The target is an ACT domain-containing protein from Pseudonocardia sulfidoxydans, or possibly one domain of it. Its site spans helices, strands and loops, and mixes nonpolar side chains and exposed backbone with several arginines.

Target sequence: MTALLSDRAAAPAVTYPSHRRVTAYVAGGLDGVLRVVTMLRGRRYKVRDLSVEVCDGVVESVVSCTVALTADEAALLVERLRRMPAVVSAEQV

Our starting minibinder, 64 residues long: SNNIPYLFLYESEEEYIEALEKKAERLRRRIRELEESGDGDPEFIARLKRALREAEEQLRELRQ

Backbone model:
Amino acid sequence: MTALLSDRAAAPAVTYPSHRRVTAYVAGGLDGVLRVVTMLRGRRYKVRDLSVEVCDGVVESVVSCTVALTADEAALLVERLRRMPAVVSAEQV
Amino acid sequence: SNNIPYLFLYESEEEYIEALEKKAERLRRRIRELEESGDGDPEFIARLKRALREAEEQLRELRQ
């Protein structure tokens, strides 16, 4: 009985890197954007296709990029973004 | 304690606190708007509420 459960209970987590798109909604205009980009560089993420729409005032800026990450690494990046004071919200797209 | 993530991105602890206060205010407003509309995704609202609680907790620790 339990041998069948081991075959079905847990597929290995996907551990292969793939290109994943993340987006952060950033307060504080260009200053906020710069803090996000500085974090990405400081933690040495391999960023591609970085796009930025800078907005001042009540509308958040949008920072999007593609990064080669495993599923666990992408989840960690999203959580890191969400914890930044400049980042109101972040999602993997 | 020394558990202030991303402080090196700011010129001072006061600037960091100000940024975190602004984030908390934006989160409170966003949550209120979604709840009043009735159209908000409950999982997204829960995620914003968790982010708000974490920001408020960190603010309490920093203001001690």
């Amino acid at each position: 009985m339990t041998a069948l459960l081991s075959d079905r209970a847990a597929a290995p987590a996907v551990t292969y890197p793939s290109h994943r798109r993340v987006t952060a909604y950033v307060a504080g205009g260009l200053d906020g954007v710069l803090r996000v980009v500085t974090m990405l560089r400081g933690r040495r993420y391999k960023v591609r296709d970085l796009s930025v729409e800078v907005c001042d005032g009540v509308v958040e800026s949008v920072v999007s990029c593609t990064v080669a990450l495993t599923a666990d690494e992408a989840a960690l990046l999203v959580e890191r973004l969400r914890r930044m004071p400049a980042v109101v919200s972040a999602e993997q797209v | 304690s020394n558990n202030i993530p991303y402080l090196f991105l700011y010129e001072s602890e006061e600037e960091y606190i100000e940024a975190l206060e602004k984030k908390a205010e934006r989160l409170r407003r966003r949550i209120r708007e979604l709840e009043e509309s009735g159209d908000g995704d409950p999982e997204f609202i829960a995620r914003l509420k968790r982010a708000l609680r974490e920001a408020e907790e960190q603010l309490r620790e920093l203001r001690q």

On the target, watch the loop holding Pro85, the neighboring Val88, and the charged Arg35, Glu60, Arg82 and Arg83. Every structure and effect here is computed, plausible but unverified by measurement. Each mutation is made in the binder, and each mutant is compared with the reference, the best design so far.

Binder Tyr16, in the second helix, rests against target Pro85. Would a Tyr16 to Trp mutant outcompete the reference? No, it is predicted to lose. The model cannot place this mutant reliably, so there are no new contacts to read. Perhaps the double ring is too bulky here.

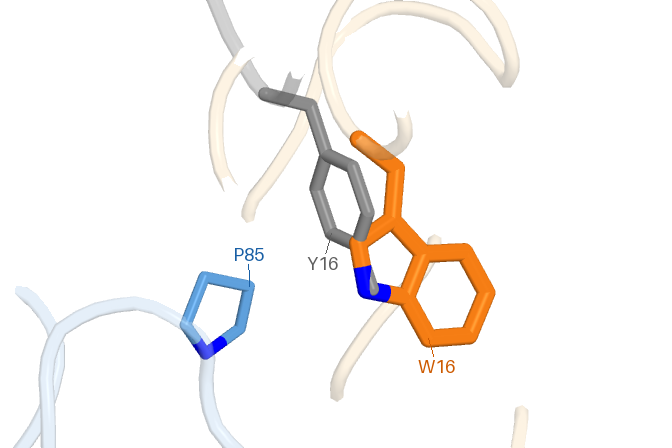
Tyr16 to Trp beside target Pro85, with the old side chain gray, the new one orange and the target's residues blue. Only one of the repeated predictions is pictured each time, with dashes for its possible hydrogen bonds; the text goes by what most predictions agree on, which may be fewer bonds.

Binder Arg26 touches target Ala27, Val58 and Val88, hydrogen-bonds to the backbone of Gly57 and Val58, and forms a salt bridge with Glu60. Does Arg26 to Asn help or harm? It helps predicted binding greatly, and this mutant becomes the reference. Asparagine keeps the Val58 hydrogen bond and lies against Glu60 and Val88, while binder Arg29 now reaches Val58. A compact polar residue may fit this loop well enough to outweigh the lost salt bridge.

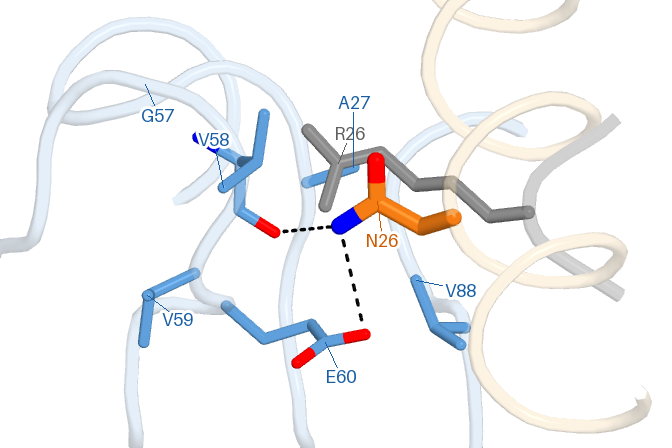
Arg26 to Asn, with target Ala27, Gly57, Val58, Glu60 and Val88.

Binder Lys23 hydrogen-bonds to the backbone of target Arg82, Met84 and Val87, and lies along Pro85, Val87 and Val88. Would you keep Lys23 to Asn or drop it? Drop it; modelled binding suffers badly. No dependable arrangement emerges. Asparagine probably lacks both the reach and the charged tip to gather three backbone carbonyls.

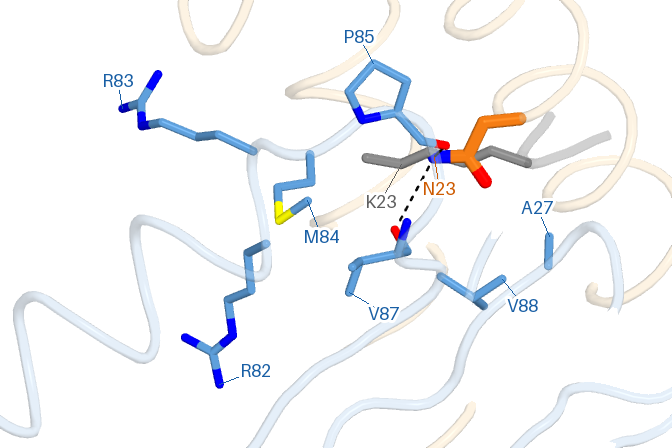
Lys23 to Asn, with target Arg82, Met84, Pro85 and Val87.

Binder Leu20 also leans on target Pro85. Is binding enhanced by Leu20 to Val? No, it is predicted to be much diminished. Valine only grazes Pro85, and the binder shifts. Its Tyr16 and Arg50 find new contacts, but its Glu15 loses a salt bridge to target Arg35, and its Asn26 the bond to Val58. Valine seems too short to hold the proline.

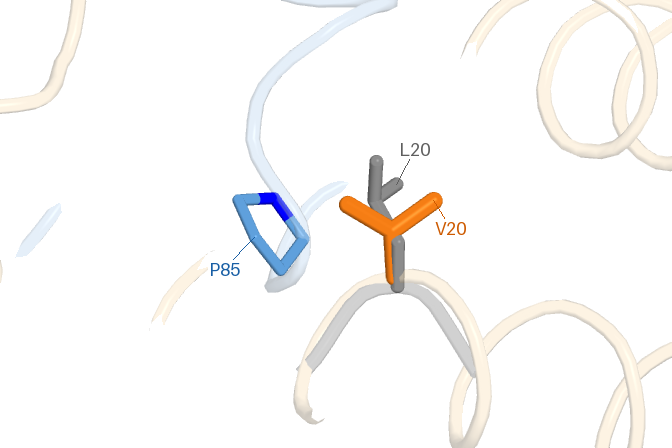
Leu20 to Val near target Pro85, with the old binder laid onto the new pose.

How would you classify Leu20 to Phe, at that same contact with target Pro85: enhancing, neutral or detrimental? Strongly detrimental to computed affinity. The binder's placement becomes uncertain. With both a smaller and a larger nonpolar residue losing, leucine's shape appears to matter.

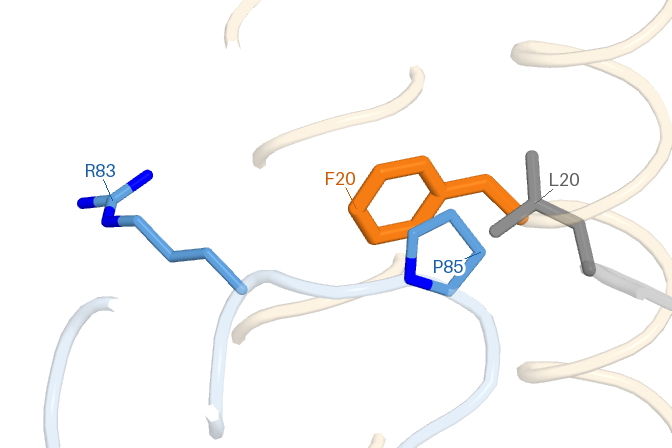
Leu20 to Phe, with target Arg83 and Pro85.

Binder Leu48, in the third helix, just brushes target Val88 and Ser89. Would Leu48 to Ile outcompete the reference? No, it is expected to lose by a wide margin. Isoleucine makes no lasting contact with the target, but so small a loss does not explain the result. Branching nearer the backbone might disturb the binder's own helix packing.

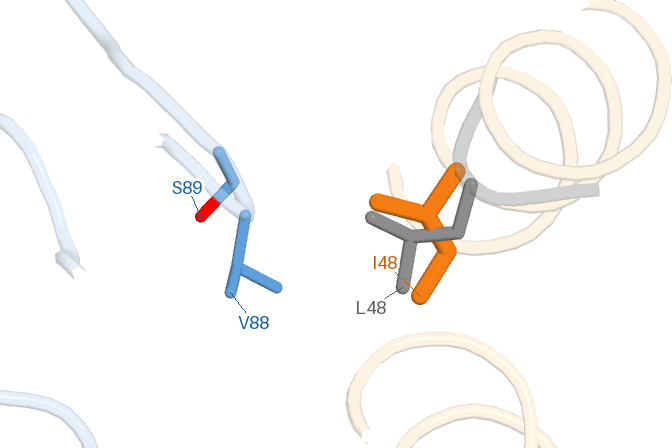
Leu48 to Ile, with target Val88 and Ser89.

Return to binder Lys23 and its hydrogen bonds to the target backbone around Pro85. Does Lys23 to Arg help or harm? It harms predicted binding severely. The model finds no convincing complex, although the charge is preserved. Together with the asparagine mutant, this suggests that the site needs lysine's particular length and small ammonium tip.

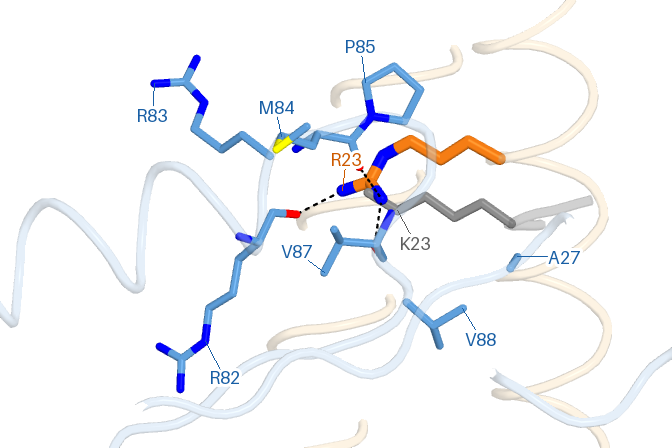
Lys23 to Arg, with target Arg82, Met84, Pro85 and Val87.

The ring of binder Tyr16 sits on target Pro85. Would you keep Tyr16 to Asp? Drop it; computed binding falls steeply. The binder docks differently, with Asp16 against target Arg83 in a salt bridge. That charge pair apparently cannot replace a ring on the proline.

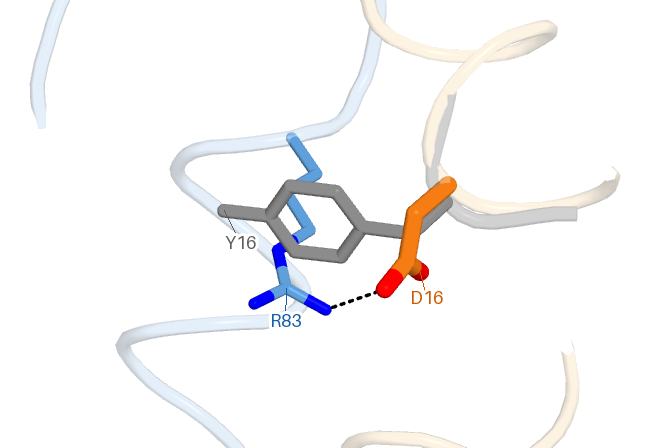
Tyr16 to Asp near target Arg83, with the old binder laid onto the new pose.

In the first helix, binder Leu9 touches target Thr38, and its backbone hydrogen-bonds to Arg35. Is binding enhanced by Leu9 to Val? No, the prediction is much weaker binding. Valine keeps the hydrogen bond and contacts target Arg35, Thr38 and Met39, while binder Phe8 gains Gly42 and Arg43 as partners. Farther away, however, binder Lys23 and Asn26 lose contacts, and binder Glu54 nears the like-charged target Glu79. Those distant costs may outweigh the local gains.

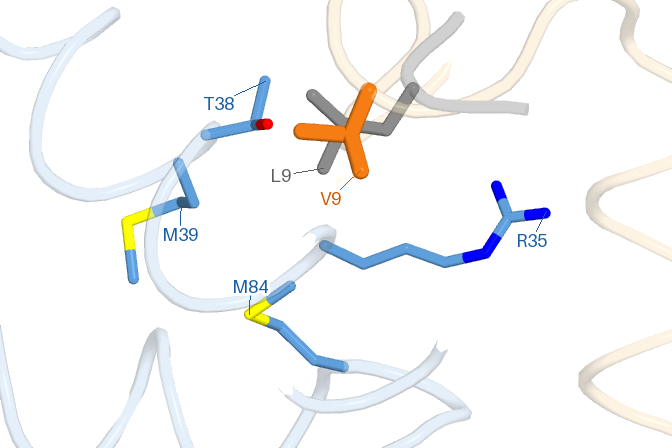
Leu9 to Val, with target Arg35, Thr38, Met39 and Met84.

Leu9 to Arg puts a charge where leucine meets target Arg35 and Thr38. Is that enhancing, neutral or detrimental? Highly detrimental to modelled affinity. No trustworthy docking results. Repulsion from target Arg35 could be compounding the loss of leucine's fit.

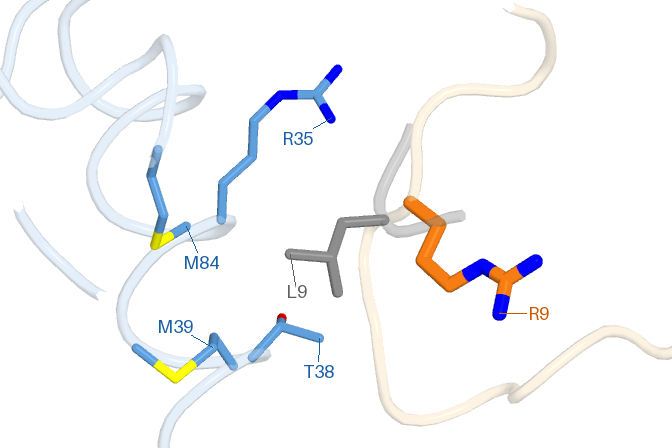
Leu9 to Arg, with target Arg35, Thr38, Met39 and Met84.

Leu9 to Gly removes the side chain that touches target Thr38. Would this mutant outcompete the reference? No, it is predicted to fall far behind. Glycine scarcely reaches target Arg35, and the binder shifts, trading contacts as it does with Leu20 to Val. Glycine offers little packing and tends to loosen helices; all three replacements suggest that leucine helps seat the binder.

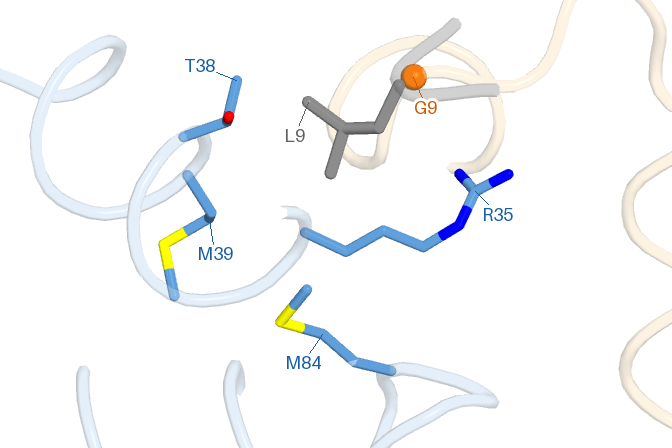
Leu9 to Gly, with target Arg35, Thr38, Met39 and Met84.

Binder Ala19 sets its methyl group against target Pro85. Does Ala19 to Met help or harm? It does great harm to predicted binding. The model settles on no clear placement, possibly because the space beside the proline admits only a small side chain.

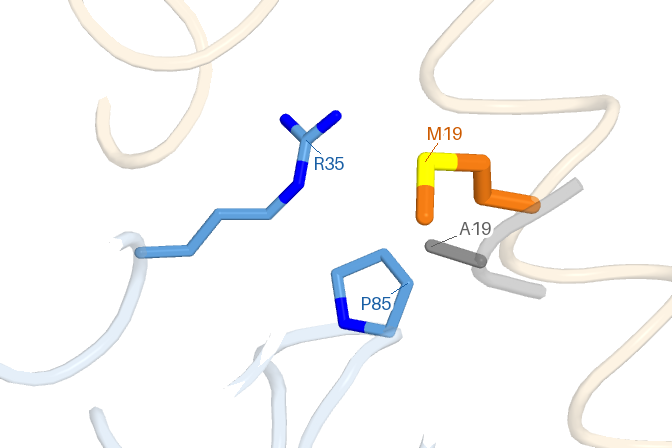
Ala19 to Met, with target Arg35 and Pro85.

Binder Leu27, farther along the second helix, presses on target Val88. Would you keep Leu27 to Arg or drop it? Drop it; expected binding suffers heavily. The complex is too uncertain to show new contacts. A charged group is probably a poor substitute for leucine against a nonpolar valine.

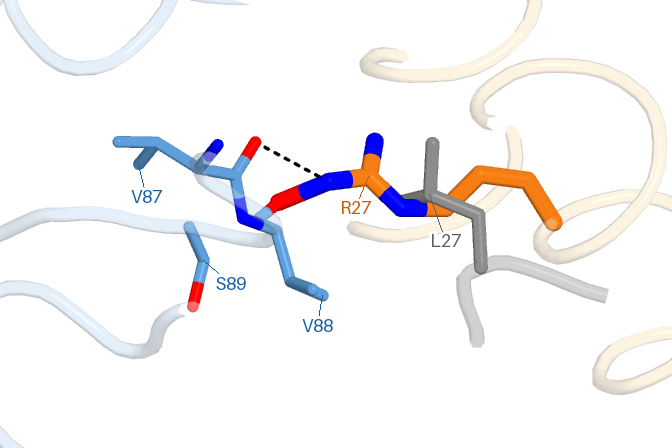
Leu27 to Arg, with target Val87, Val88 and Ser89.

Binder Asn26 hydrogen-bonds to the backbone of target Val58 and touches Glu60 and Val88. Is binding enhanced by Asn26 to Lys? No, computed binding is diminished. Lysine keeps those contacts, adds target Ala27 and forms a salt bridge with Glu60, so the contacts alone do not explain the loss. As with arginine, holding a long, flexible side chain still may cost more than it returns.

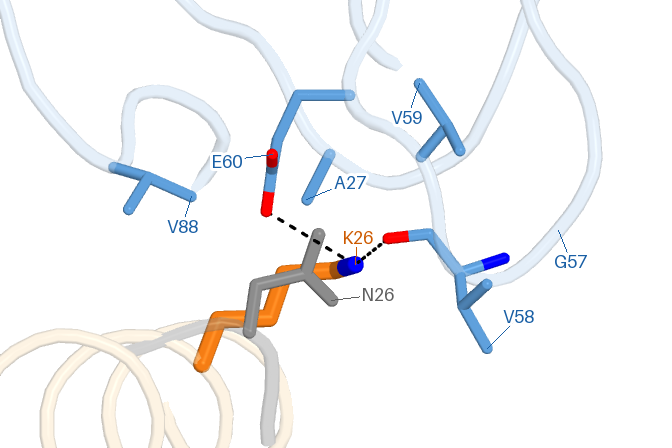
Asn26 to Lys, with target Ala27, Val58, Glu60 and Val88.

Binder Tyr10, in a loop, touches both target Arg35 and Pro85. Where would you class Tyr10 to Asp: enhancing, neutral or detrimental? Very detrimental to predicted affinity. No reliable binding mode appears. Aspartate could attract the arginine, but it presumably cannot span two residues as the ring does.

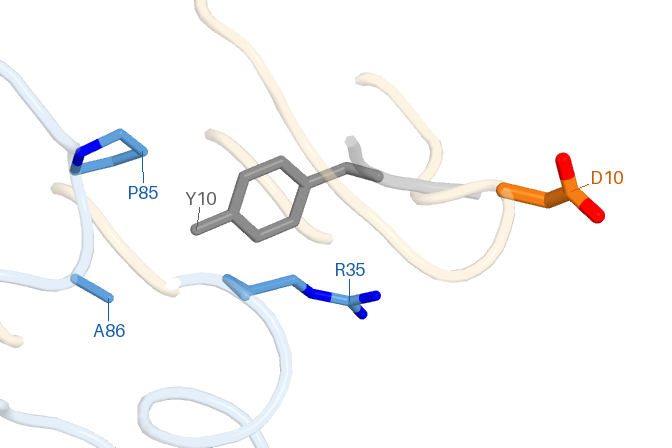
Tyr10 to Asp, laid onto the earlier design's pose, with target Arg35, Pro85 and Ala86.

Binder Arg47, in the third helix, lies against the like-charged target Arg82 and forms a salt bridge with Glu91. Would Arg47 to His outcompete the reference? No, it is predicted to lose heavily. Its position on the target is unresolved. Giving up arginine's reach and charge likely costs more than easing the repulsion saves.

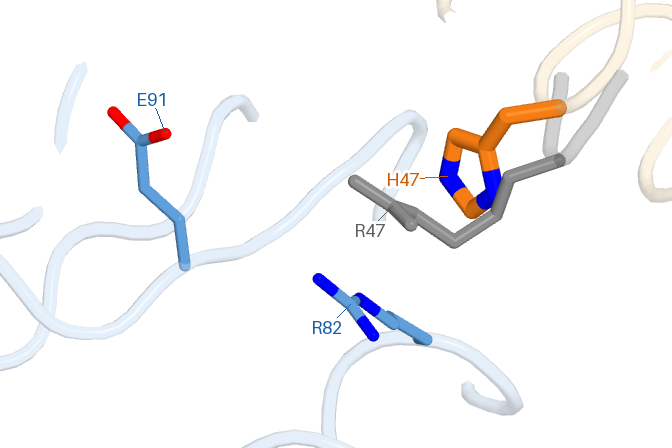
Arg47 to His, with target Arg82 and Glu91.

In the same helix, binder Phe44 rests on target Ser89. Does Phe44 to Asn help or harm? It helps modelled binding, and the new reference carries it alongside Asn26. Asn44 has no consistent target contact, but the binder shifts, and its Arg47 now pairs with target Glu60 and hydrogen-bonds to Ser89. Among the losses are binder Glu15's salt bridge to Arg35 and binder Asn26's bond to Val58. Removing the ring may free Arg47 to take a better position.

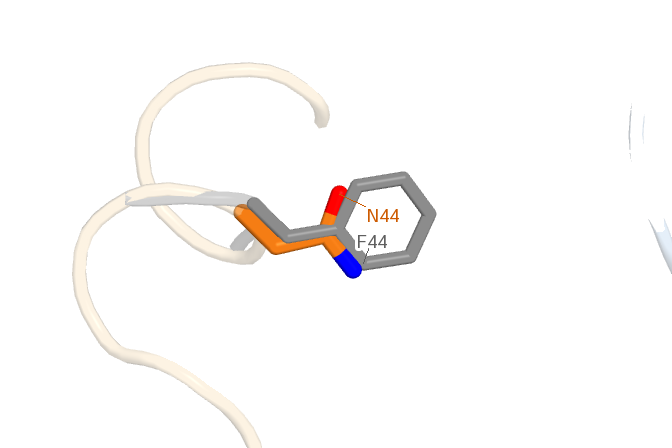
Phe44 to Asn, with the old binder laid onto the new pose.

Binder Ala51 sits against target Val88. Would you keep Ala51 to Asp? Drop it; predicted binding suffers. Aspartate finds no stable partner and the binder moves. Its Tyr6 gains contacts with target Met39, Arg80 and Pro85, but its Arg47 lets go of Glu60 and Ser89. A carboxylate is probably unwelcome against the valine.

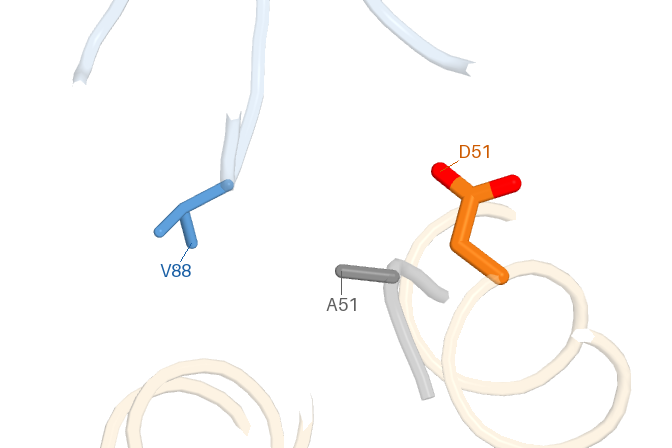
Ala51 to Asp beside target Val88.

In the current reference, binder Tyr16 touches target Pro85 and hydrogen-bonds to the backbone of Arg83. Is binding enhanced by Tyr16 to Phe? Yes, it is predicted to be enhanced, and this mutant becomes the reference. Phenylalanine keeps the Pro85 contact without the hydrogen bond. Given the tryptophan and aspartate results, a single aromatic ring seems to be what counts, and the hydroxyl may not repay the cost of leaving water.

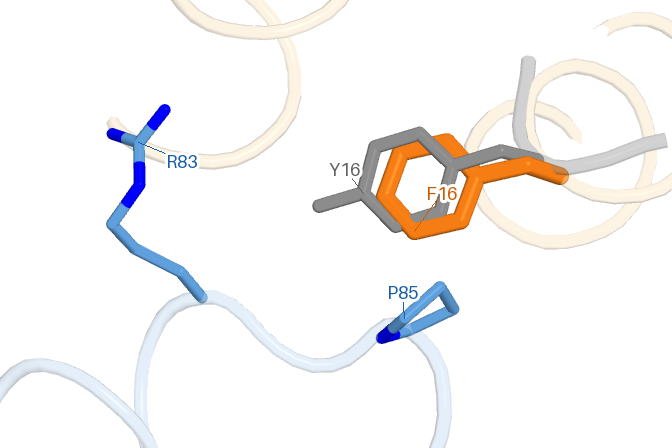
Tyr16 to Phe, with target Arg83 and Pro85.

The best design overall combines Arg26 to Asn, Phe44 to Asn and Tyr16 to Phe. Its interface is modelled with confidence, and it is predicted to bind far better than the starting design.

Its sequence: SNNIPYLFLYESEEEFIEALEKKAENLRRRIRELEESGDGDPENIARLKRALREAEEQLRELRQ

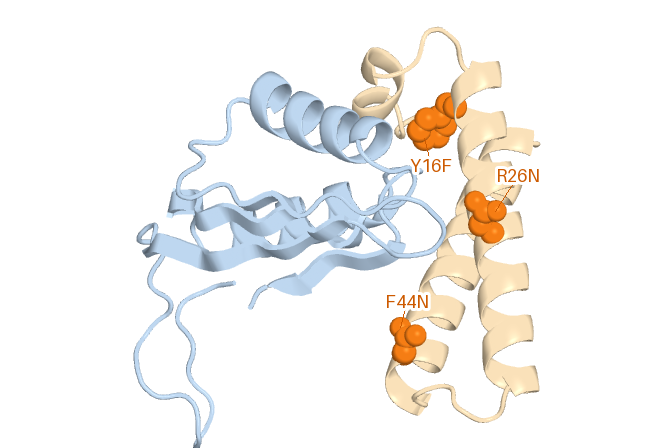
The whole final complex, with the target pale blue, the binder pale orange and the side chains that differ from the start as orange spheres.

So what does this target want from a binder? The predictions favor a closely fitted nonpolar surround for target Pro85, built from binder Tyr10, Phe16, Ala19 and Leu20: two single rings, a methyl group and a leucine. They favor lysine at binder position 23 to bond to the backbone of target Arg82, Met84 and Val87, and leucine at 9 against target Thr38 and Met39. Near target Val88, they favor keeping binder Ala51, along with Leu27 and Leu48, although these leucines make no steady target contact in the final model.

Around that center, binder Arg30 and Arg47 pair with target Glu60, binder Tyr6 engages target Arg80, Arg83 and Met84, and binder Gln58 and Glu61 meet target Arg83. Of these binder residues, only Arg47 is tested by mutation. At binder positions 26 and 44, the predictions prefer compact, neutral asparagine to the larger residues tried. They disfavor resizing the snug side chains around Pro85, putting charges on nonpolar contacts, and counting on an added salt bridge to improve a design by itself.